User: The target is a DUF2508 domain-containing protein from Paenibacillus: MEYKRELYAEVVNALKEWERARIAFQEAVGHDEVDVAIYTLEAAERRYQIQLKAAKQAQVDWDAFRNGSYFGESS

The starting binder is an antibody Fv: VH: EVQLVESGGGLVQPGGSLRLSCAASGFTSSSDLMHWVRQAPGKGLEWVASIFILVGISYYADSVKGRFTISADTSKNTAYLQMNSLRAEDTAVYYCARSILKTRNYYTFTYWGQGTLVTVSS VL: DIQMTQSPSSLSASVGDRVTITCRASQSISSAVAWYQQKPGKAPKLLIYSASSLQSGVPSRFSGSRSGTDFTLTISSLQPEDFATYYCQQLGIPPLTFGQGTKVEIK

Structure prediction before any mutation:
Amino acid sequence: MEYKRELYAEVVNALKEWERARIAFQEAVGHDEVDVAIYTLEAAERRYQIQLKAAKQAQVDWDAFRNGSYFGESS
Amino acid sequence: EVQLVESGGGLVQPGGSLRLSCAASGFTSSSDLMHWVRQAPGKGLEWVASIFILVGISYYADSVKGRFTISADTSKNTAYLQMNSLRAEDTAVYYCARSILKTRNYYTFTYWGQGTLVTVSS
Amino acid sequence: DIQMTQSPSSLSASVGDRVTITCRASQSISSAVAWYQQKPGKAPKLLIYSASSLQSGVPSRFSGSRSGTDFTLTISSLQPEDFATYYCQQLGIPPLTFGQGTKVEIK
Repeated sequence: MEYKRELYAEVVNALKEWERARIAFQEAVGHDEVDVAIYTLEAAERRYQIQLKAAKQAQVDWDAFRNGSYFGESS
Repeated sequence: EVQLVESGGGLVQPGGSLRLSCAASGFTSSSDLMHWVRQAPGKGLEWVASIFILVGISYYADSVKGRFTISADTSKNTAYLQMNSLRAEDTAVYYCARSILKTRNYYTFTYWGQGTLVTVSS
Repeated sequence: DIQMTQSPSSLSASVGDRVTITCRASQSISSAVAWYQQKPGKAPKLLIYSASSLQSGVPSRFSGSRSGTDFTLTISSLQPEDFATYYCQQLGIPPLTFGQGTKVEIK
């Protein structure tokens, strides 16, 4: 299902954004940059939770998409 | 009732492999994060690996990178730790843990299993 | 990597004493700290999350606080069942490092 694939992709994207926020926090220098990075990190976490909830409600097949089976073309 | 049950521990020779399992039950809208933490005899806790069980994104301690692989099977509500190229210093009780993501929660390890012993010895 | 320096490594105290255990993070991690209790032969048990929030079912004599990168676990009146090892953990950035632990002995 293309809609379910889009929801899964949005969850993965939100998690990658959260990962980028963690890297930025690790690289932040100075109190002000660290403070901003922490808020950015918390916001990214919340966006991930929102996307995850939507994907769970739509009953995305996590194992199929994670393992590549749902894409149908494992070439 | 929320439970985490580890299995797969045992005695293995250096260079060998072992696969640990962590079966979760009783969770409803539960965590998307599972963890492995180990504790060598008489020592403190050491974080080993974490996985976002739904999308499969994972993190590893430097001491196990390249040798251990964390994975998940959401249909079985189970996480795994594949341990290859085992060394004597990998001898420990291995706990699985699960986070509950809440507003203002920093992925605390809220639920813990009972642990499974891995012994790496000639 | 963020180091969690926990002190003391051990202490002895009497029932009724106020006990303080500290962890210092090597850099700012906001309030991303948890505290755990572990008794011999048992899995760790969560006591405090988000630096100062008490986990459900944990006695109110346990409390946590933060001052900058310094985090404190306090037991206001030590009880016999509080004999255990206590760990802090940072949860901001992998690796999700633990402090080395503090063994509390009751005398």

Where do they meet?

Model: On the target's helices. The heavy chain (HC) covers Leu15, Trp18, Tyr48 and Leu52, while the light chain (LC) reaches Phe25 and Ile38. Numbering is sequential along each chain, and residues without HC or LC are the target's. Both the structures and each change's effect on binding are computed, not measured.

User: HC Thr110 has no steady contact, and LC Gly92 grazes Arg22 and Leu41. Are HC T110D and LC G92L together predicted to favour binding or disfavour it?

Model: Favour it, so this variant becomes the parent sequence. LC Leu92 rests against Phe25 and Leu41, plausibly filling a hydrophobic gap. HC Asp110 still has no steady contact, though neither change is isolated.

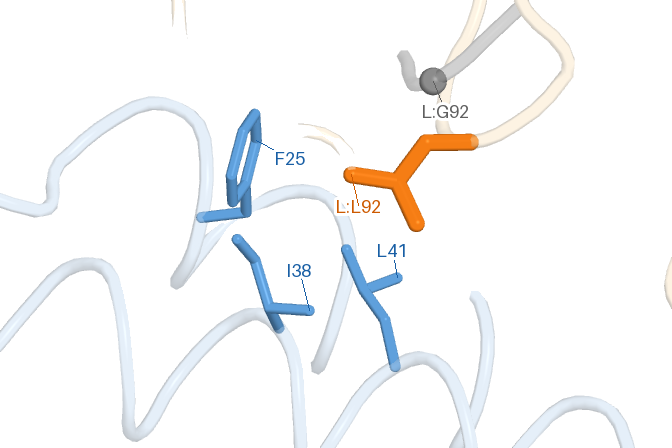
LC G92L beside Phe25, Ile38 and Leu41, with the old side chain gray, the new orange and the target's residues blue. Only one of the repeated predictions is pictured each time, with dashes for its possible hydrogen bonds; some don't hold up in repeat predictions, and the text doesn't count them.

User: HC Ser30 has a backbone hydrogen bond to Lys56, HC Ser31 has no steady contact, and HC Ile57 touches Leu15. Assume HC S30D, S31D and I57V are introduced. Is binding predicted to drop?

Model: No, it's predicted to rise, and all three carry forward. Backbone bonds to Lys56 now come from HC Ser29 and HC Asp31, while HC Asp30 only brushes it. HC Val57 keeps the Leu15 contact. Negative charge near the lysine may help, but the credit is shared.

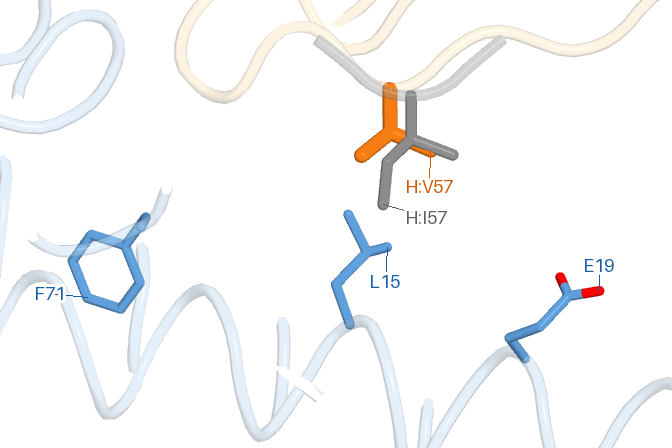
HC I57V with Leu15, Glu19 and Phe71.

User: HC Tyr59 hydrogen-bonds to Glu19 and Arg22. Tell me whether HC Y59F leaves predicted binding better or worse than the parent sequence's.

Model: Worse. The phenylalanine lies against Arg22 but makes neither bond, so the missing hydroxyl probably matters.

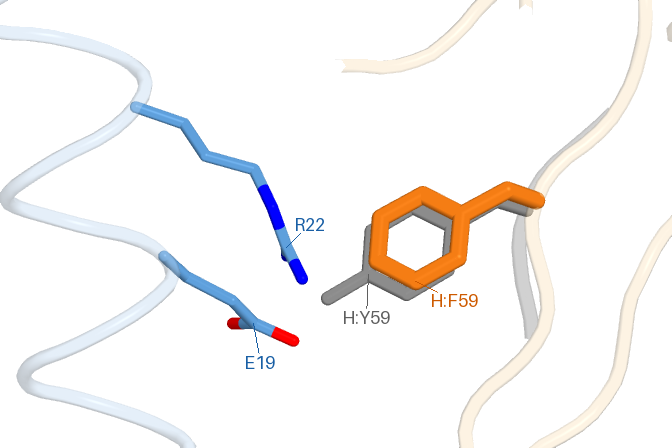
HC Y59F with Glu19 and Arg22.

User: HC Phe52 contacts Leu15, Trp18 and Tyr48; HC Asn105 skims Glu45, Arg46 and Gln49; LC Ser30 hydrogen-bonds to Glu42. Do HC F52R, HC N105S and LC S30F favour binding or disfavour it?

Model: The prediction disfavours them. HC Arg52 loses Trp18, HC Ser105 only grazes Arg46, and LC Phe30 trades its bond for contact with Ile38 and Tyr39. A charge in the hydrophobic patch around HC position 52 is one possible cost.

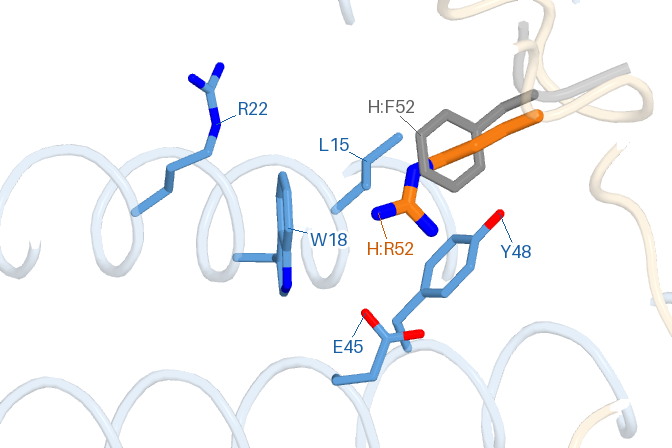
HC F52R with Leu15, Trp18, Arg22, Glu45 and Tyr48.

User: HC Ser29 bonds to Lys56 through its backbone. With HC S29I, is binding predicted to drop?

Model: Yes, sharply. The isoleucine makes no steady contact, HC Asp31 swaps its backbone bond to Lys56 for a salt bridge, and HC Leu101 loses Lys53. A bulkier side chain may distort this part of CDR-H1.

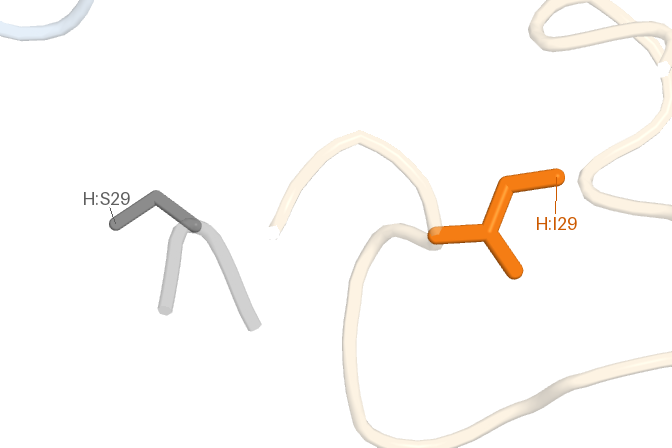
HC S29I, with the old binder laid onto the new pose and no target residue close enough to draw.

User: LC Ile29 lightly touches Ile38. Does LC I29L leave binding better or worse?

Model: Worse, by prediction. Leucine touches Ile38 just as lightly, so the contacts don't explain it.

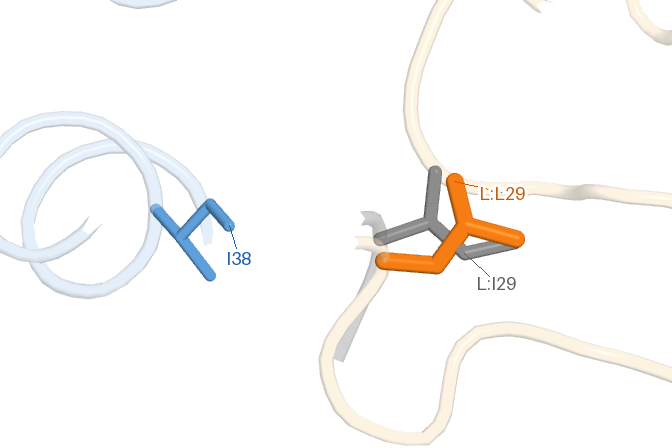
LC I29L near Ile38.

User: HC Leu101 sits against Gln49, Leu52 and Lys53. Does HC L101Y favour binding or disfavour it?

Model: It's predicted to disfavour it. Tyrosine keeps Gln49 and hydrogen-bonds to Arg46, but gives up Leu52 and Lys53, and HC Asp31 loses its bond to Lys56. Leucine's compact, nonpolar shape seems to fit better.

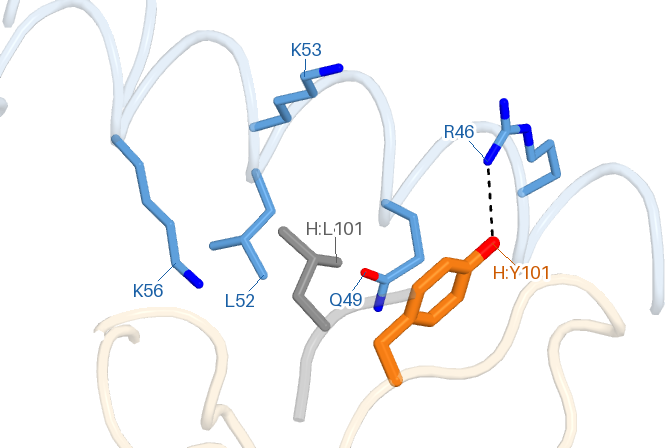
HC L101Y with Arg46, Gln49, Leu52, Lys53 and Lys56.

User: LC Ser30 hydrogen-bonds to Glu42. Assume LC S30G is introduced. Is binding predicted to drop?

Model: No, it's predicted to rise, and the change joins the parent sequence. Glycine loses the bond and merely brushes Ile38, while HC Asn105 gains contact with Glu45. Removing the side chain may let CDR-H3 settle closer.

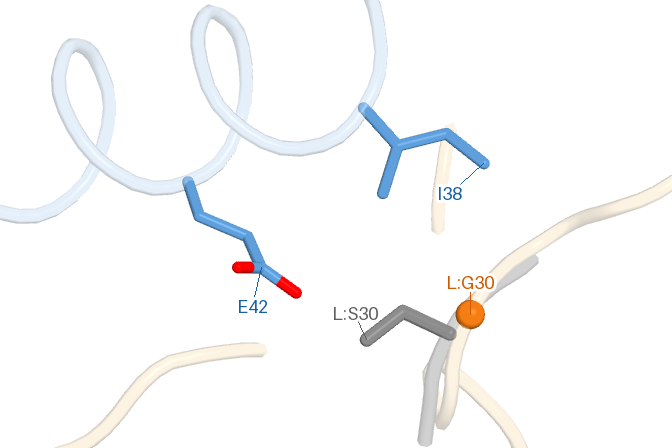
LC S30G with Ile38 and Glu42.

User: HC Asp32 hydrogen-bonds to Tyr48 and touches Leu52; LC Leu92 contacts Phe25 and Leu41; LC Pro94 meets Arg22. Tell me whether HC D32T, LC L92I and LC P94F leave binding better or worse.

Model: Much worse, in the prediction. Both LC positions keep their partners, and LC Ile92 adds Ile38. HC Thr32 stays against Tyr48 and Leu52 without the hydrogen bond, and other HC contacts with Lys53 and Lys56 go. The missing bond is a suspect, though not isolated.

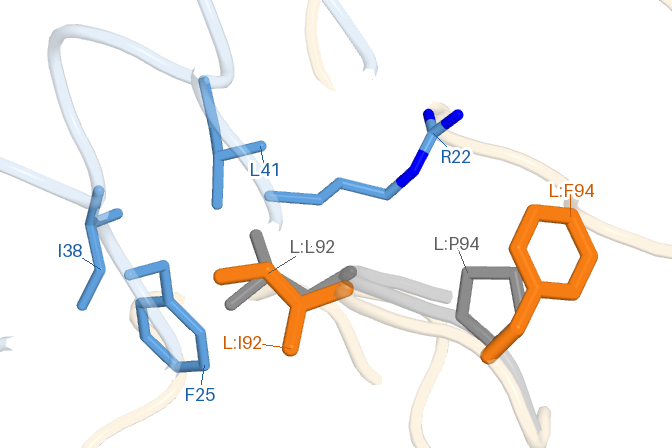
LC L92I and P94F with Arg22, Phe25, Ile38 and Leu41.

User: Does HC D32L alone, replacing that partner of Tyr48 and Leu52, favour binding or disfavour it?

Model: It's predicted to disfavour it strongly. Leucine makes no steady contact, and the same Lys53 and Lys56 contacts disappear. Although close to aspartate in size, it cannot hydrogen-bond to Tyr48, an interaction that may anchor the loop.

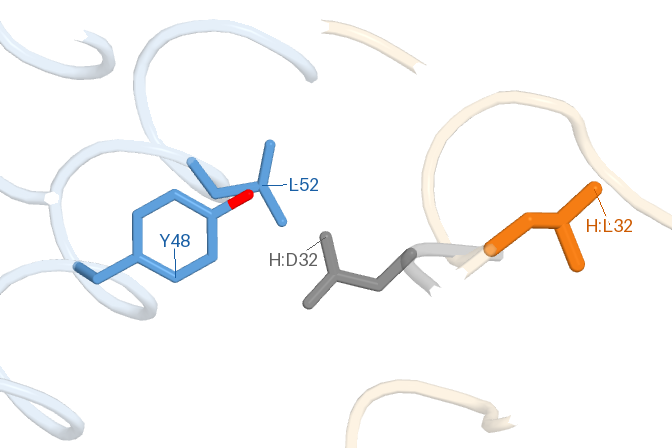
HC D32L with Tyr48 and Leu52.

User: Assume HC D32Y replaces the same aspartate beside Tyr48 and Leu52. Is binding predicted to drop?

Model: Yes, steeply. The pose shifts and the tyrosine finds no steady partner. HC Asp30 gains a salt bridge to Lys56, but HC Ser29 and HC Asp31 lose their bonds to it. All three replacements forfeit the Tyr48 bond, suggesting that this spot needs aspartate's short reach and carboxylate.

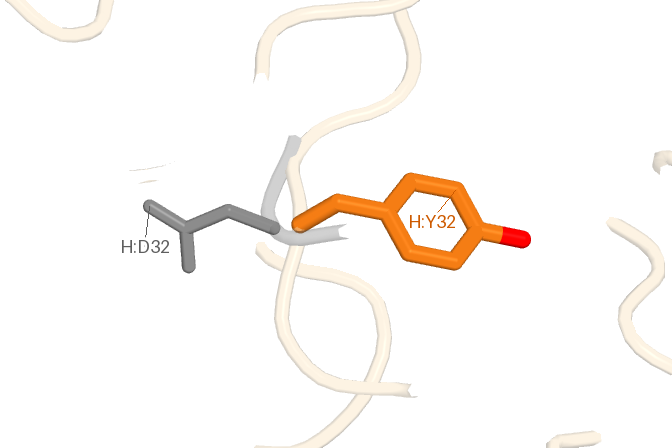
HC D32Y, with the old binder laid onto the new pose and no target residue near enough to show.

User: HC Gly56 grazes Arg66. Tell me whether HC G56N leaves binding better or worse.

Model: Neither; predicted binding looks about equal, and the parent sequence keeps glycine. Asparagine leans on Arg66, while HC Leu101 takes over a Lys56 contact from HC Leu54. There seems to be room here, with little to gain.

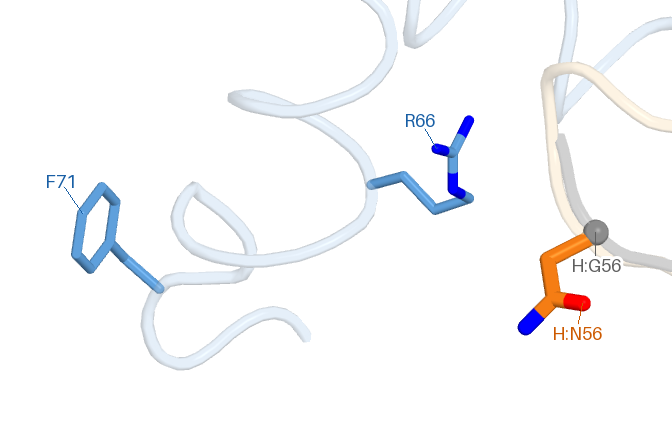
HC G56N with Arg66 and Phe71.

User: HC Phe52 contacts Leu15, Trp18 and Tyr48; HC Tyr59 bonds to Arg22; LC Ser28 skims Phe25, Val34 and Ile38. Do HC F52L, HC Y59K and LC S28N favour binding or disfavour it?

Model: They're predicted to disfavour it. LC Asn28 settles against Ile38, but HC Leu52 misses Trp18, HC Lys59 puts positive charge beside Arg22, and HC Asn105 loses its hydrogen bonds. Both reduced packing and repulsion could contribute.

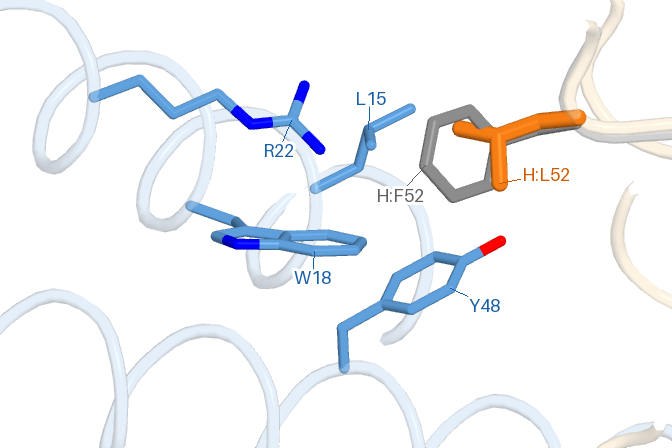
HC F52L with Leu15, Trp18, Arg22 and Tyr48.

User: HC Val57 touches Leu15; HC Asn105 bonds to Glu45 and the Glu42 backbone; LC Leu92 contacts Phe25 and Leu41. Assume HC V57Y, HC N105D and LC L92F are introduced. Is binding predicted to drop?

Model: Yes, it's predicted to drop. HC Tyr57 adds Trp18, Phe71, Gly72 and a bond to Glu19, and LC Phe92 adds Ile38 and Glu42. Yet HC Asp105 only brushes Gln49, perhaps repelled by the glutamates, and HC Phe52 loses Trp18. Extra contacts from larger rings don't guarantee an improvement.

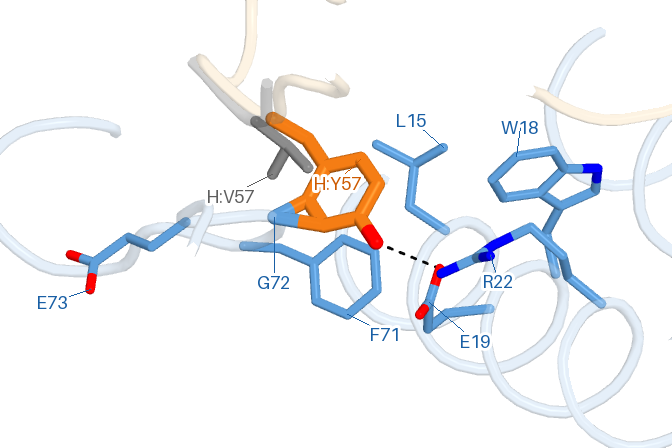
HC V57Y with Leu15, Trp18, Glu19, Arg22, Phe71, Gly72 and Glu73.

User: With HC Asn105 bonded to Glu42 and Glu45, and LC Leu92 against Phe25 and Leu41, tell me whether HC N105D plus LC L92G leaves binding better or worse.

Model: Far worse, as modelled. Neither new residue holds a steady contact, and CDR-H3 loses backbone bonds to Glu45 and Gln49. Probably a hydrophobic contact is removed while an acid is placed among acids, though their shares can't be separated.

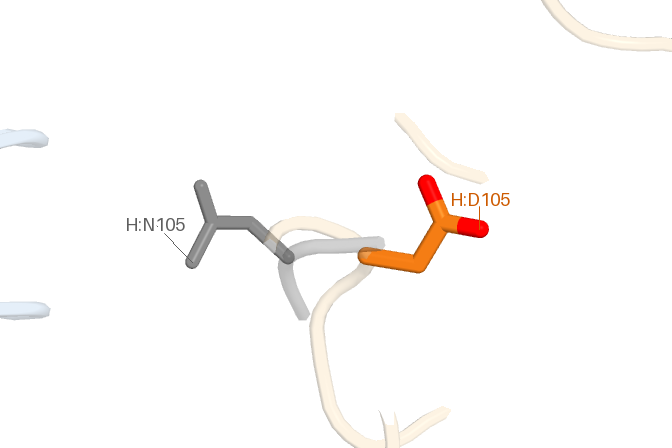
HC N105D, with the old binder laid onto the new pose and no target residue within drawing range.

User: HC Ser29 and HC Arg104 make backbone bonds to Lys56 and Gln49 respectively, and HC Phe52 contacts Leu15, Trp18 and Tyr48. Do HC S29F, F52L and R104M favour binding or disfavour it?

Model: The prediction disfavours them. HC Phe29 has no steady contact, HC Leu52 keeps only Tyr48, and HC Met104 just grazes Gln49. This fits a preference for a small residue at HC position 29 and a ring at 52, without isolating either.

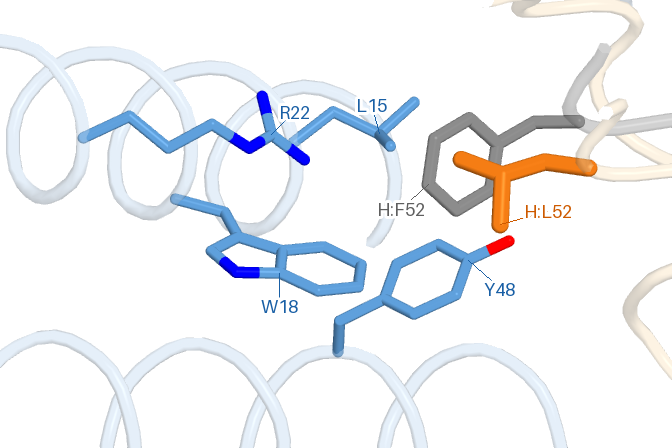
HC F52L with Leu15, Trp18, Arg22 and Tyr48.

User: Which design is best overall?

Model: The one carrying HC S30D, S31D, I57V and T110D with LC S30G and G92L. Its modelled interface is confident, and it is predicted to bind far better than the start: VH: EVQLVESGGGLVQPGGSLRLSCAASGFTSDDDLMHWVRQAPGKGLEWVASIFILVGVSYYADSVKGRFTISADTSKNTAYLQMNSLRAEDTAVYYCARSILKTRNYYTFDYWGQGTLVTVSS VL: DIQMTQSPSSLSASVGDRVTITCRASQSIGSAVAWYQQKPGKAPKLLIYSASSLQSGVPSRFSGSRSGTDFTLTISSLQPEDFATYYCQQLLIPPLTFGQGTKVEIK

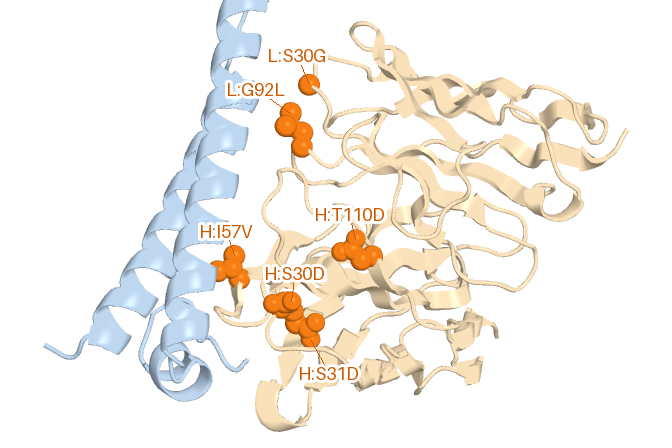
The whole final complex, target pale blue and binder pale orange, with side chains that differ from the start as orange spheres.

User: What does this target want from a binder?

Model: The predictions most clearly favour HC Asp32 bonding to Tyr48, with a small HC Ser29 helping the loop meet Lys56. They also favour HC Tyr59's hydroxyl at Arg22, HC Leu101 against Leu52 and Lys53, glycine at LC position 30 and isoleucine at LC 29.

Evidence from combined changes supports HC Phe52 across Leu15, Trp18 and Tyr48, LC Leu92 against Phe25 and Leu41, neutral HC Asn105 beside Glu42 and Glu45, and acidic residues at HC 30 and 31 near Lys56.

They argue against replacing HC Asp32, adding bulk at HC 29 or 101 and, more tentatively, placing like charges beside Arg22 or the two glutamates.